Edits to a minibinder against a grass MATH domain

The target is a MATH domain-containing protein from Poaceae.

Target sequence: MAPSATPVRMSLTAAATREIIFDVEGYTATKTMSDGRGYFQSDKFTVGGYDWAVRYYPESGGVYVSVTLVLLSELSKDAGHEVRVRFVSVLQDRHGERPPERWRSASHVFSGYGQEWGFWRYVTHDVLEDPDFIVGDCFTLVCTVSVLQKPVLGG

Starting binder: MTIEEFAAEFRRLLRELNAEPDPDSERSRELRRQMEELFDRYFEEHPEKANSPDALQVFQDIFQEEGAGFYLVREGGKVKPRYNPRQ

A model of the two together, with the target as the first chain:
Amino acid sequence: MAPSATPVRMSLTAAATREIIFDVEGYTATKTMSDGRGYFQSDKFTVGGYDWAVRYYPESGGVYVSVTLVLLSELSKDAGHEVRVRFVSVLQDRHGERPPERWRSASHVFSGYGQEWGFWRYVTHDVLEDPDFIVGDCFTLVCTVSVLQKPVLGG
Amino acid sequence: MTIEEFAAEFRRLLRELNAEPDPDSERSRELRRQMEELFDRYFEEHPEKANSPDALQVFQDIFQEEGAGFYLVREGGKVKPRYNPRQ
Repeated sequence: MAPSATPVRMSLTAAATREIIFDVEGYTATKTMSDGRGYFQSDKFTVGGYDWAVRYYPESGGVYVSVTLVLLSELSKDAGHEVRVRFVSVLQDRHGERPPERWRSASHVFSGYGQEWGFWRYVTHDVLEDPDFIVGDCFTLVCTVSVLQKPVLGG
Repeated sequence: MTIEEFAAEFRRLLRELNAEPDPDSERSRELRRQMEELFDRYFEEHPEKANSPDALQVFQDIFQEEGAGFYLVREGGKVKPRYNPRQ
């Protein structure tokens, strides 16, 4: 049933959203074999007209695994050109469930190519290495990137 | 210097920088120079820890909380702070 009032219509890309499933196979090897960069990067993907990648840092000498987002698009240097995102990453368990305590969610504003931001203390190695999350030396991150833009008022 | 001491000094300088009315003044440039020197000293004193998750999380939180045009980029295999004034 149509409402009786005329709503303000928004022509939005405000929630241009993409889910990236990042399967890390060979977890043990990732802790010793990063190619001097210290991280592994997903394939480039597009959300909201901008290119991105997710990075996984094994951090084998420390306590934490890190998961970050990097902007791979050049942005105009005009004043105010920024890209607002919401980034969610969840560690999926062996049954394909996404326990709430393994979610990390935050918002950020990117202003230039190569800027990196995210969860430097994503999860501890102890938690990740629990058999609930590591199966066959593999674990899965489910990442959601949402690009938020100012509403365009139509009408 | 500990990461806590670094963070306190960096926040102090950043708040002084944000209080400057002219981002191109000599005072503003001097503050940015001091902040860059503070990063360089911390990295030199703590080469194994400077790119640690704890340090990077602290830098990121300060930059986002204070809104000062600093951000993290990867250069030469390391994550480093860079300043990009919004003009």

Every structure and every gain or loss in binding below is a computed prediction, unconfirmed by measurement.

Which binds more strongly, the variant with L to K at position 56 or the template, meaning the best binder so far? The template is predicted to be far stronger. Its L56, in helix 3, rests against the target's W120, while the variant has no reliable binding pose. A charged amine is probably a poor substitute for a hydrocarbon beside this ring.

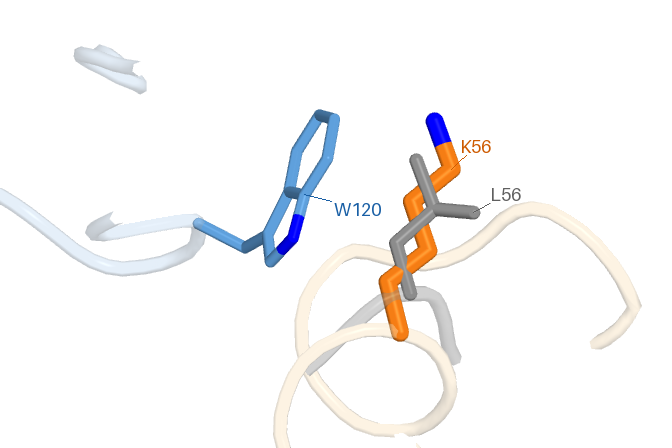
L to K at position 56 beside target W120, with the old side chain gray, the new one orange and target residues blue. These views use one predicted model apiece and draw its polar contacts as dashes; the text goes by what most predictions agree on, which may be fewer bonds.

Does L to K at position 72, in strand 1, make the binder stickier? No, it is predicted to be much less sticky. The binder's L72 touches target W120 and forms a backbone-to-backbone hydrogen bond with target E116. With lysine, no convincing pose emerges. Lysine could make the same backbone bond, so the likelier problem is its charge near W120.

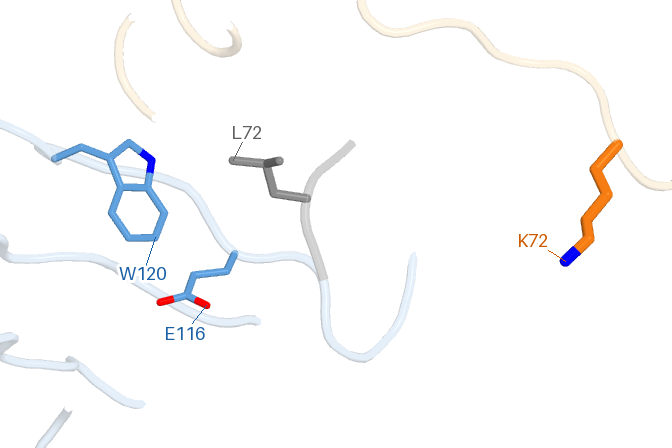
L to K at position 72, overlaid on the earlier pose, with target E116 and W120.

If we change Q to E at position 64 and N to K at position 84, do we lose affinity? No, we are predicted to gain it, and this variant becomes the template. In helix 3, Q64 formed hydrogen bonds with the target's W117 and S107 backbone; E64 keeps the W117 bond and leans on target H108. The loop residue N84 only grazed target S111, whereas the longer K84 lies against target K77 and S111 and bonds to the backbone of S76, H81 and S111. Backbone carbonyls suit a lysine amine, but either edit could account for the gain.

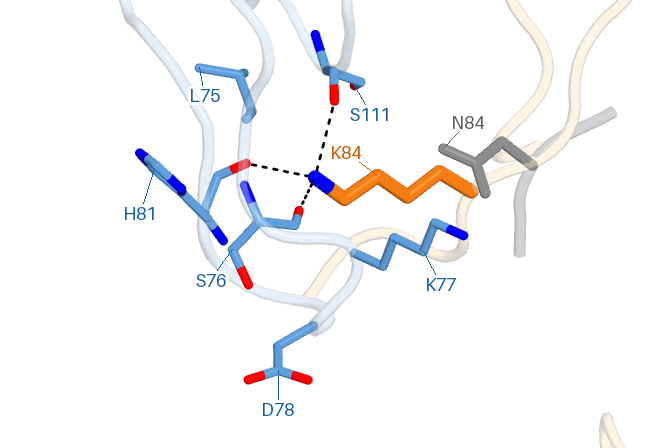
N to K at position 84, with target residues including S76, K77, H81 and S111.

Would a variant with P to Y at position 53 and L to Y at position 72 beat the template? Probably not; it is predicted to fall far short. In helix 3, P53 nestles against target E59, Y64 and W120. Y53 keeps the latter two and reaches S60, G61 and R121, while Y72 bonds to W120 but lacks the backbone link to E116. The binder's D54 and Q57 both let go of target R121. The bulky rings may displace useful interactions, though their effects cannot be separated.

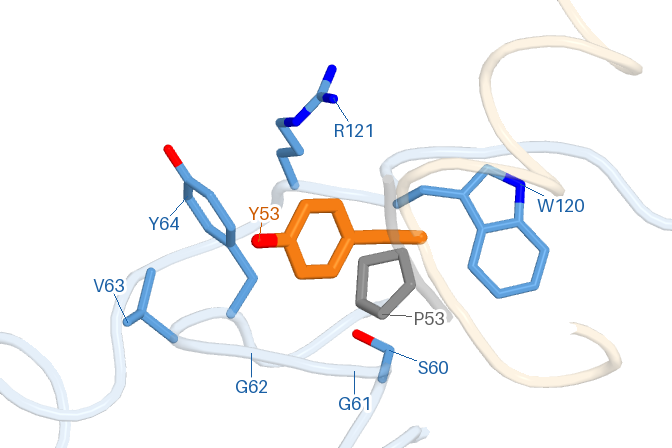
P to Y at position 53, with target residues including S60, G61, Y64, W120 and R121.

Is complex formation favored or disfavored by L to F at position 56? The prediction is that it is disfavored. F56 still meets target W120, and the binder's N51 picks up target G38. However, the binder's E64 leaves target H108, and its L72 loses the backbone bond to E116. Hydrophobicity alone seems insufficient here: the larger ring may nudge the rest of the interface out of place.

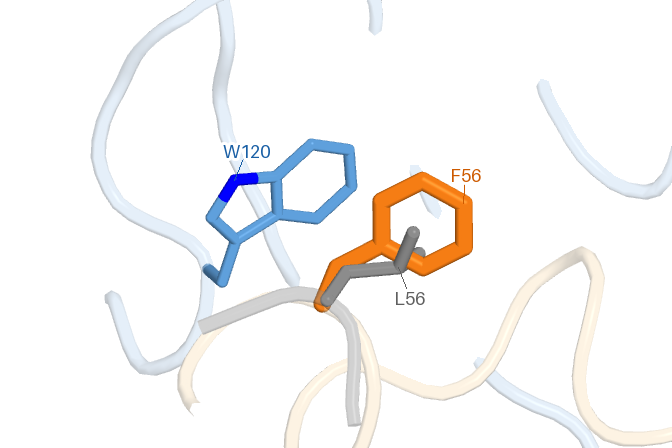
L to F at position 56, next to target W120.

How does Q to V at position 60 rank against the template? The template is expected to bind far more strongly. Its Q60, in helix 3, touches target W117 and W120 and forms hydrogen bonds with W120 and the G118 backbone. Valine has neither the reach nor the polar tip for this, which may explain why the variant finds no dependable pose.

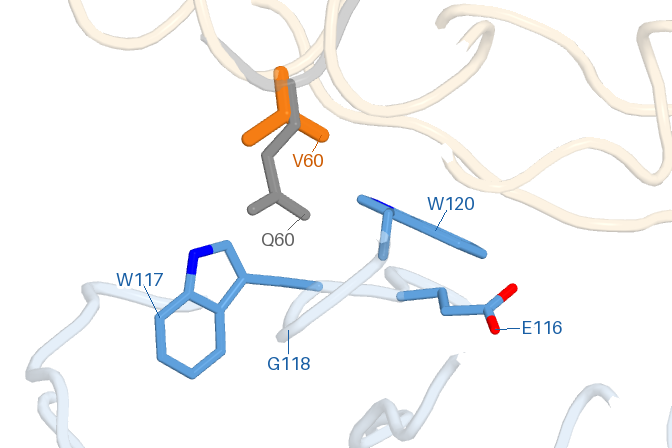
Q to V at position 60, overlaid on the earlier pose, with target W117, G118 and W120.

Is the binder stickier with P to M at position 81, in strand 2? Yes, it is predicted to be stickier, and the edit joins the template. Neither residue keeps in contact with the target, so contacts do not explain the gain. Proline lacks a backbone NH and often disrupts strands, so methionine may support the binder's own fold better.

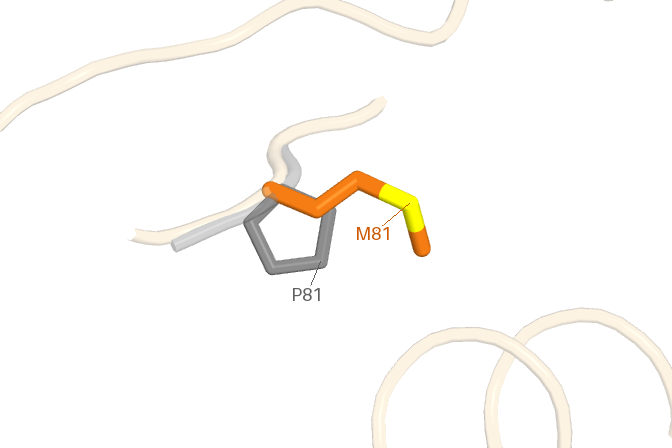
P to M at position 81, with no target residue near enough to draw.

Do Y to M at position 71 and R to A at position 86 cost affinity? Yes, predicted affinity falls sharply. The strand 1 residue Y71 covers target S111, G112 and Q115, while M71 meets V109 instead. The loop residue R86 only brushed the target, and A86 has no lasting contact. The pose shifts: the binder's Q57, V73 and R74 make new contacts, but its P53 leaves target Y64, Q60 stops packing against W120, and E64 loses a hydrogen bond to H108. The broad tyrosine ring may help seat the binder, although this pair cannot establish that.

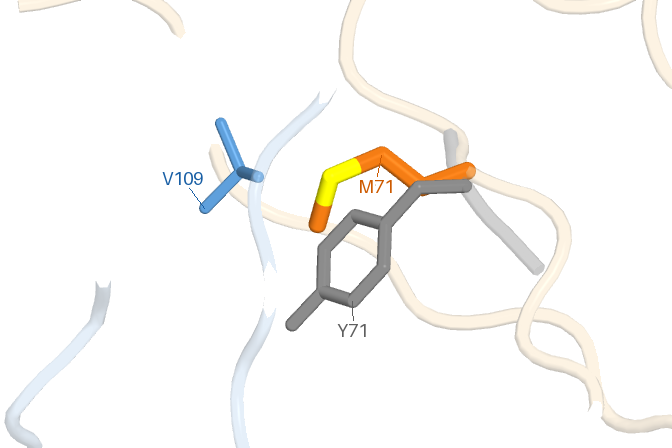
Y to M at position 71, with the old binder overlaid on the new pose and target V109 drawn.

If built, would the variant with E to I at position 36 outdo the template? Probably not; they are predicted to be even, and the template stays. This helix 2 position makes no sustained target contact with either residue, which fits its indifference to losing a charge.

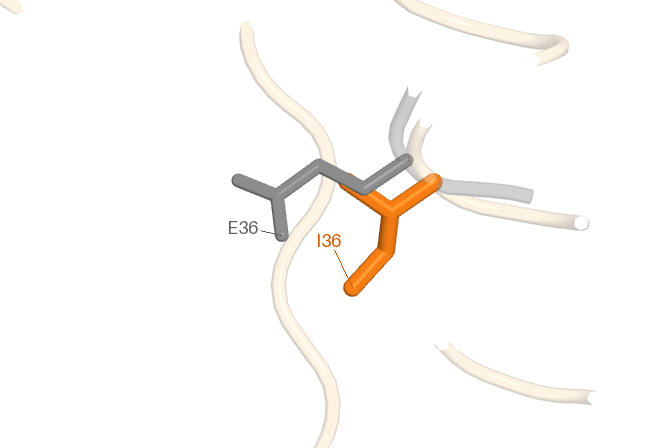
E to I at position 36, with no target residue within drawing range.

Do V to A at position 73 and Q to K at position 87 favor or disfavor the complex? Neither; predicted binding is about the same, so they are not kept. In strand 1, V73 sits against target G114, which A73 scarcely reaches. The terminal Q87 bonds to the target's G80 backbone, while K87 only skims A79 and G80. The binder's R82 gains a hydrogen bond to the target's Y113 backbone, so the lost contacts may be minor or offset.

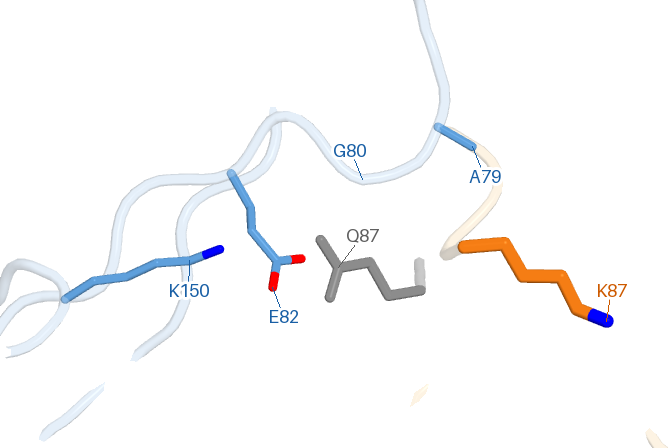
Q to K at position 87, with target A79, G80, E82 and K150.

Which is stronger, the template or the variant with E to S at position 66? Neither; they look equivalent in the prediction, and E66 remains. Although it belongs to helix 3, this position has no stable hold on the target as glutamate or serine.

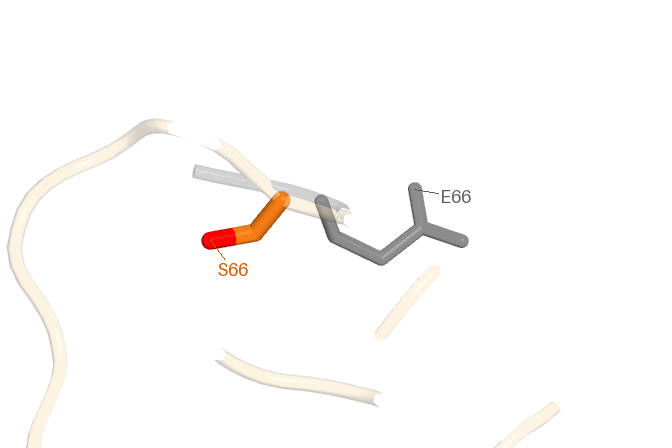
E to S at position 66, with no target residue close enough to show.

Do Q to W at position 57 and R to Y at position 74 add stickiness? No, the binder is predicted to be far less sticky. Q57, in helix 3, lies against target W120 and R121. R74, in strand 1, touches target Y39, bonds to Y57 and forms a salt bridge with E116, despite the nearby positive R55. The variant has no trustworthy pose. Crowding by tryptophan, loss of the salt bridge, or both could be responsible.

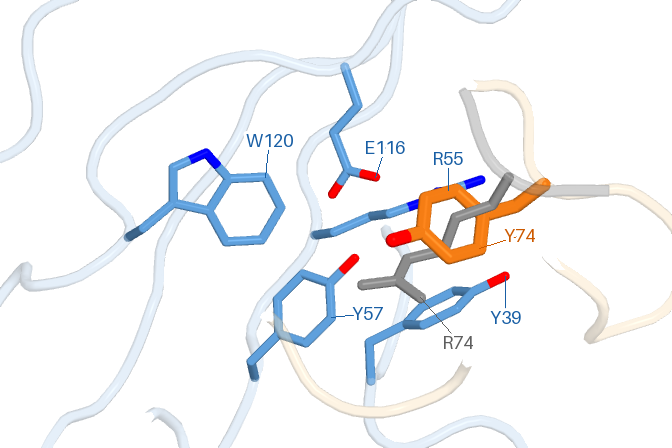
R to Y at position 74, with target Y39, R55, Y57, E116 and W120.

Do we lose affinity with Q to Y at position 60 and Y to H at position 71? Yes, a large loss is predicted, and no clear pose is found. Tyrosine may be too bulky for the place Q60 fills by target W117, G118 and W120, while histidine offers less surface to target S111, G112 and Q115. The blame cannot be divided between them.

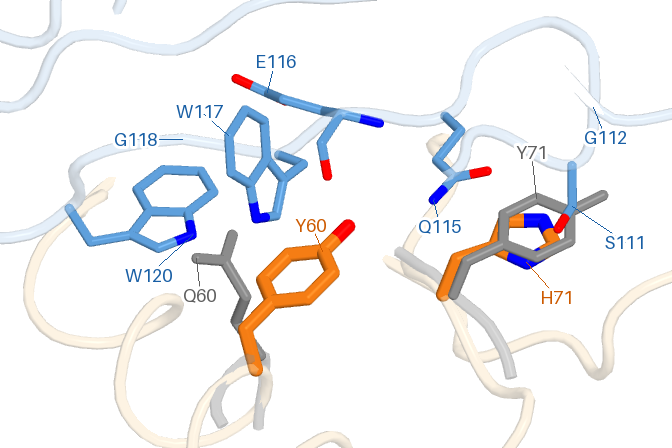
Q to Y at position 60 and Y to H at position 71, overlaid on the earlier pose, with target S111, G112, Q115, W117, G118 and W120.

Would a binder with D to H at position 54 and Q to A at position 87 surpass the template? Probably not; it is expected to be much weaker. D54, in helix 3, forms a salt bridge with target R121, whereas H54 makes no lasting contact. A87 gives up the bond to the target's G80 backbone, and the binder's P53 slips off target Y64. The earlier K87 variant lost that G80 bond without predicted harm, making the salt bridge the likelier cause, though it is not tested alone.

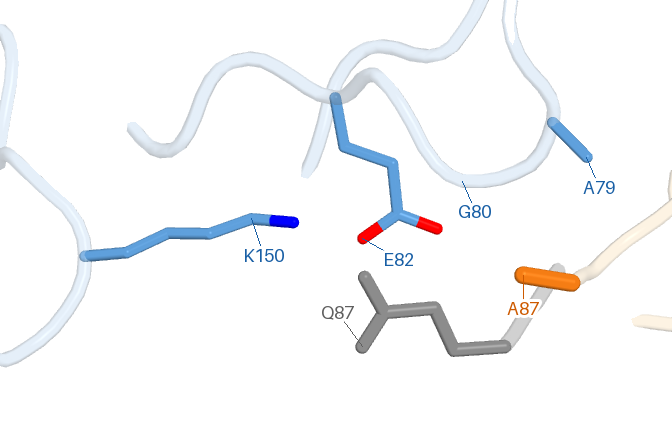
Q to A at position 87, with target A79, G80, E82 and K150.

Is the complex favored or disfavored by L to I at position 14 and F to T at position 63? It is predicted to be favored, and both edits enter the template. These positions, in helices 1 and 3, have no steady target contact before or after. The binder's L72 regains its packing against target W120, perhaps through a small internal adjustment, but the contacts do not reveal which edit helps.

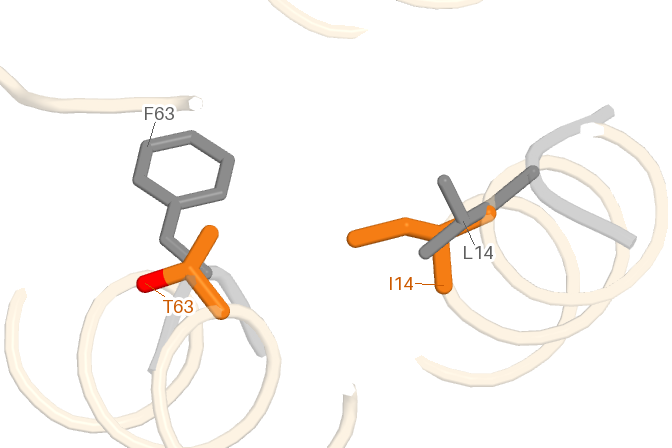
L to I at position 14 and F to T at position 63, with no target residue near enough to draw.

How does the variant with L to F at position 56 and Q to N at position 60 compare with the template? The template is predicted to bind far more strongly, and the variant settles into no reliable pose. Both original residues touch target W120. F56 alone was unfavorable in an earlier template but retained a pose, suggesting that N60 adds harm. Asparagine keeps the amide yet is one carbon shorter, perhaps too short to bond with target G118 and W120.

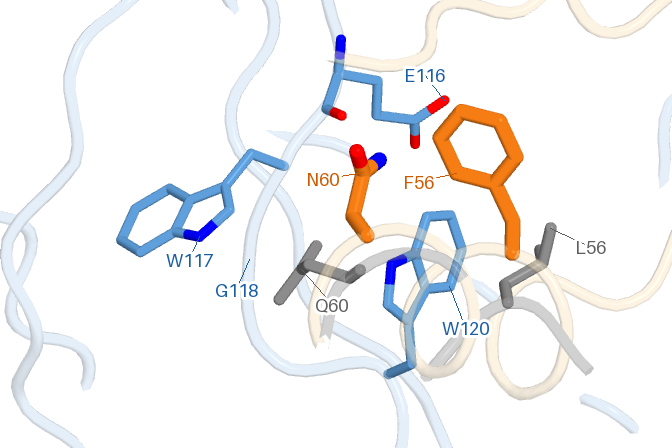
L to F at position 56 and Q to N at position 60, overlaid on the earlier pose, with target W117, G118 and W120.

Do P to K at position 53 and R to M at position 74 make a stickier binder? No, it is predicted to be much less sticky. K53 gains a salt bridge with target E59 but abandons Y64. M74 lies against target Y39 and Y57, without arginine's bond to Y57 or salt bridge to E116. The binder's Q57 gains a bond to the target's R121 backbone, but its N51 leaves target R37 and Y57, and E64 stops packing against H108. The new bridge, and relief of any repulsion from target R55, apparently cannot repay these losses.

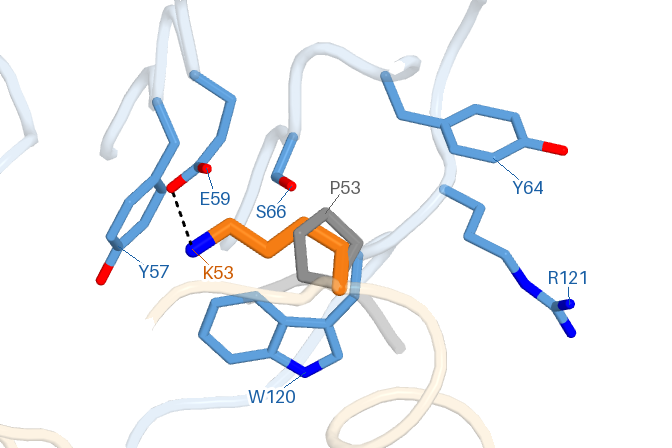
P to K at position 53, with target residues including Y57, E59, Y64, S66 and W120.

The best design overall is the current template, carrying I14, T63, E64, M81 and K84. It has a confidently modelled interface and is predicted to bind far better than the starting binder.

Final binder: MTIEEFAAEFRRLIRELNAEPDPDSERSRELRRQMEELFDRYFEEHPEKANSPDALQVFQDITEEEGAGFYLVREGGKVKMRYKPRQ

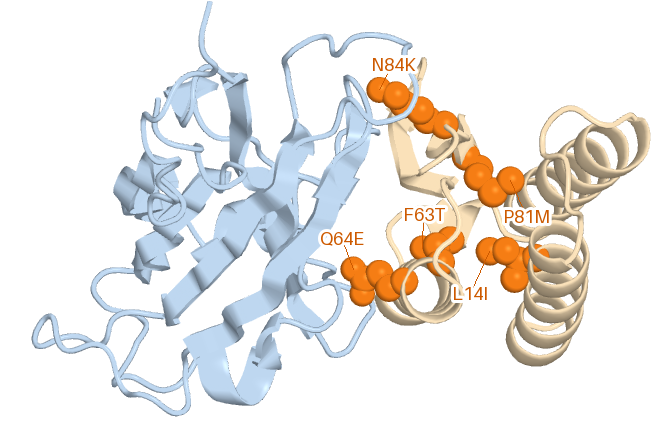
The final complex, with the target pale blue, the binder pale orange and side chains that differ from the start as orange spheres.

Against this target, the predictions favor an interface built from helix 3 and strand 1 around the target's W120. Single edits support leucine at binder positions 56 and 72, the latter also pairing its backbone with target E116, and glutamine at 60 to reach target G118 and W120. Paired edits suggest, less firmly, keeping a compact P53 against target Y64, an acidic D54 for R121, Q57 along W120 and R121, an aromatic Y71 over S111, G112 and Q115, and a basic R74 for Y57 and E116.

The predictions also favor E64 by target H108 and W117 together with K84 among the target's loop backbones, and, without direct contact, M81 and the I14 and T63 pair. They disfavor lysine at 56 or 72, phenylalanine at 56, every tested replacement of Q60, and combinations that add bulky rings near W120 or give up the salt bridges to R121 and E116.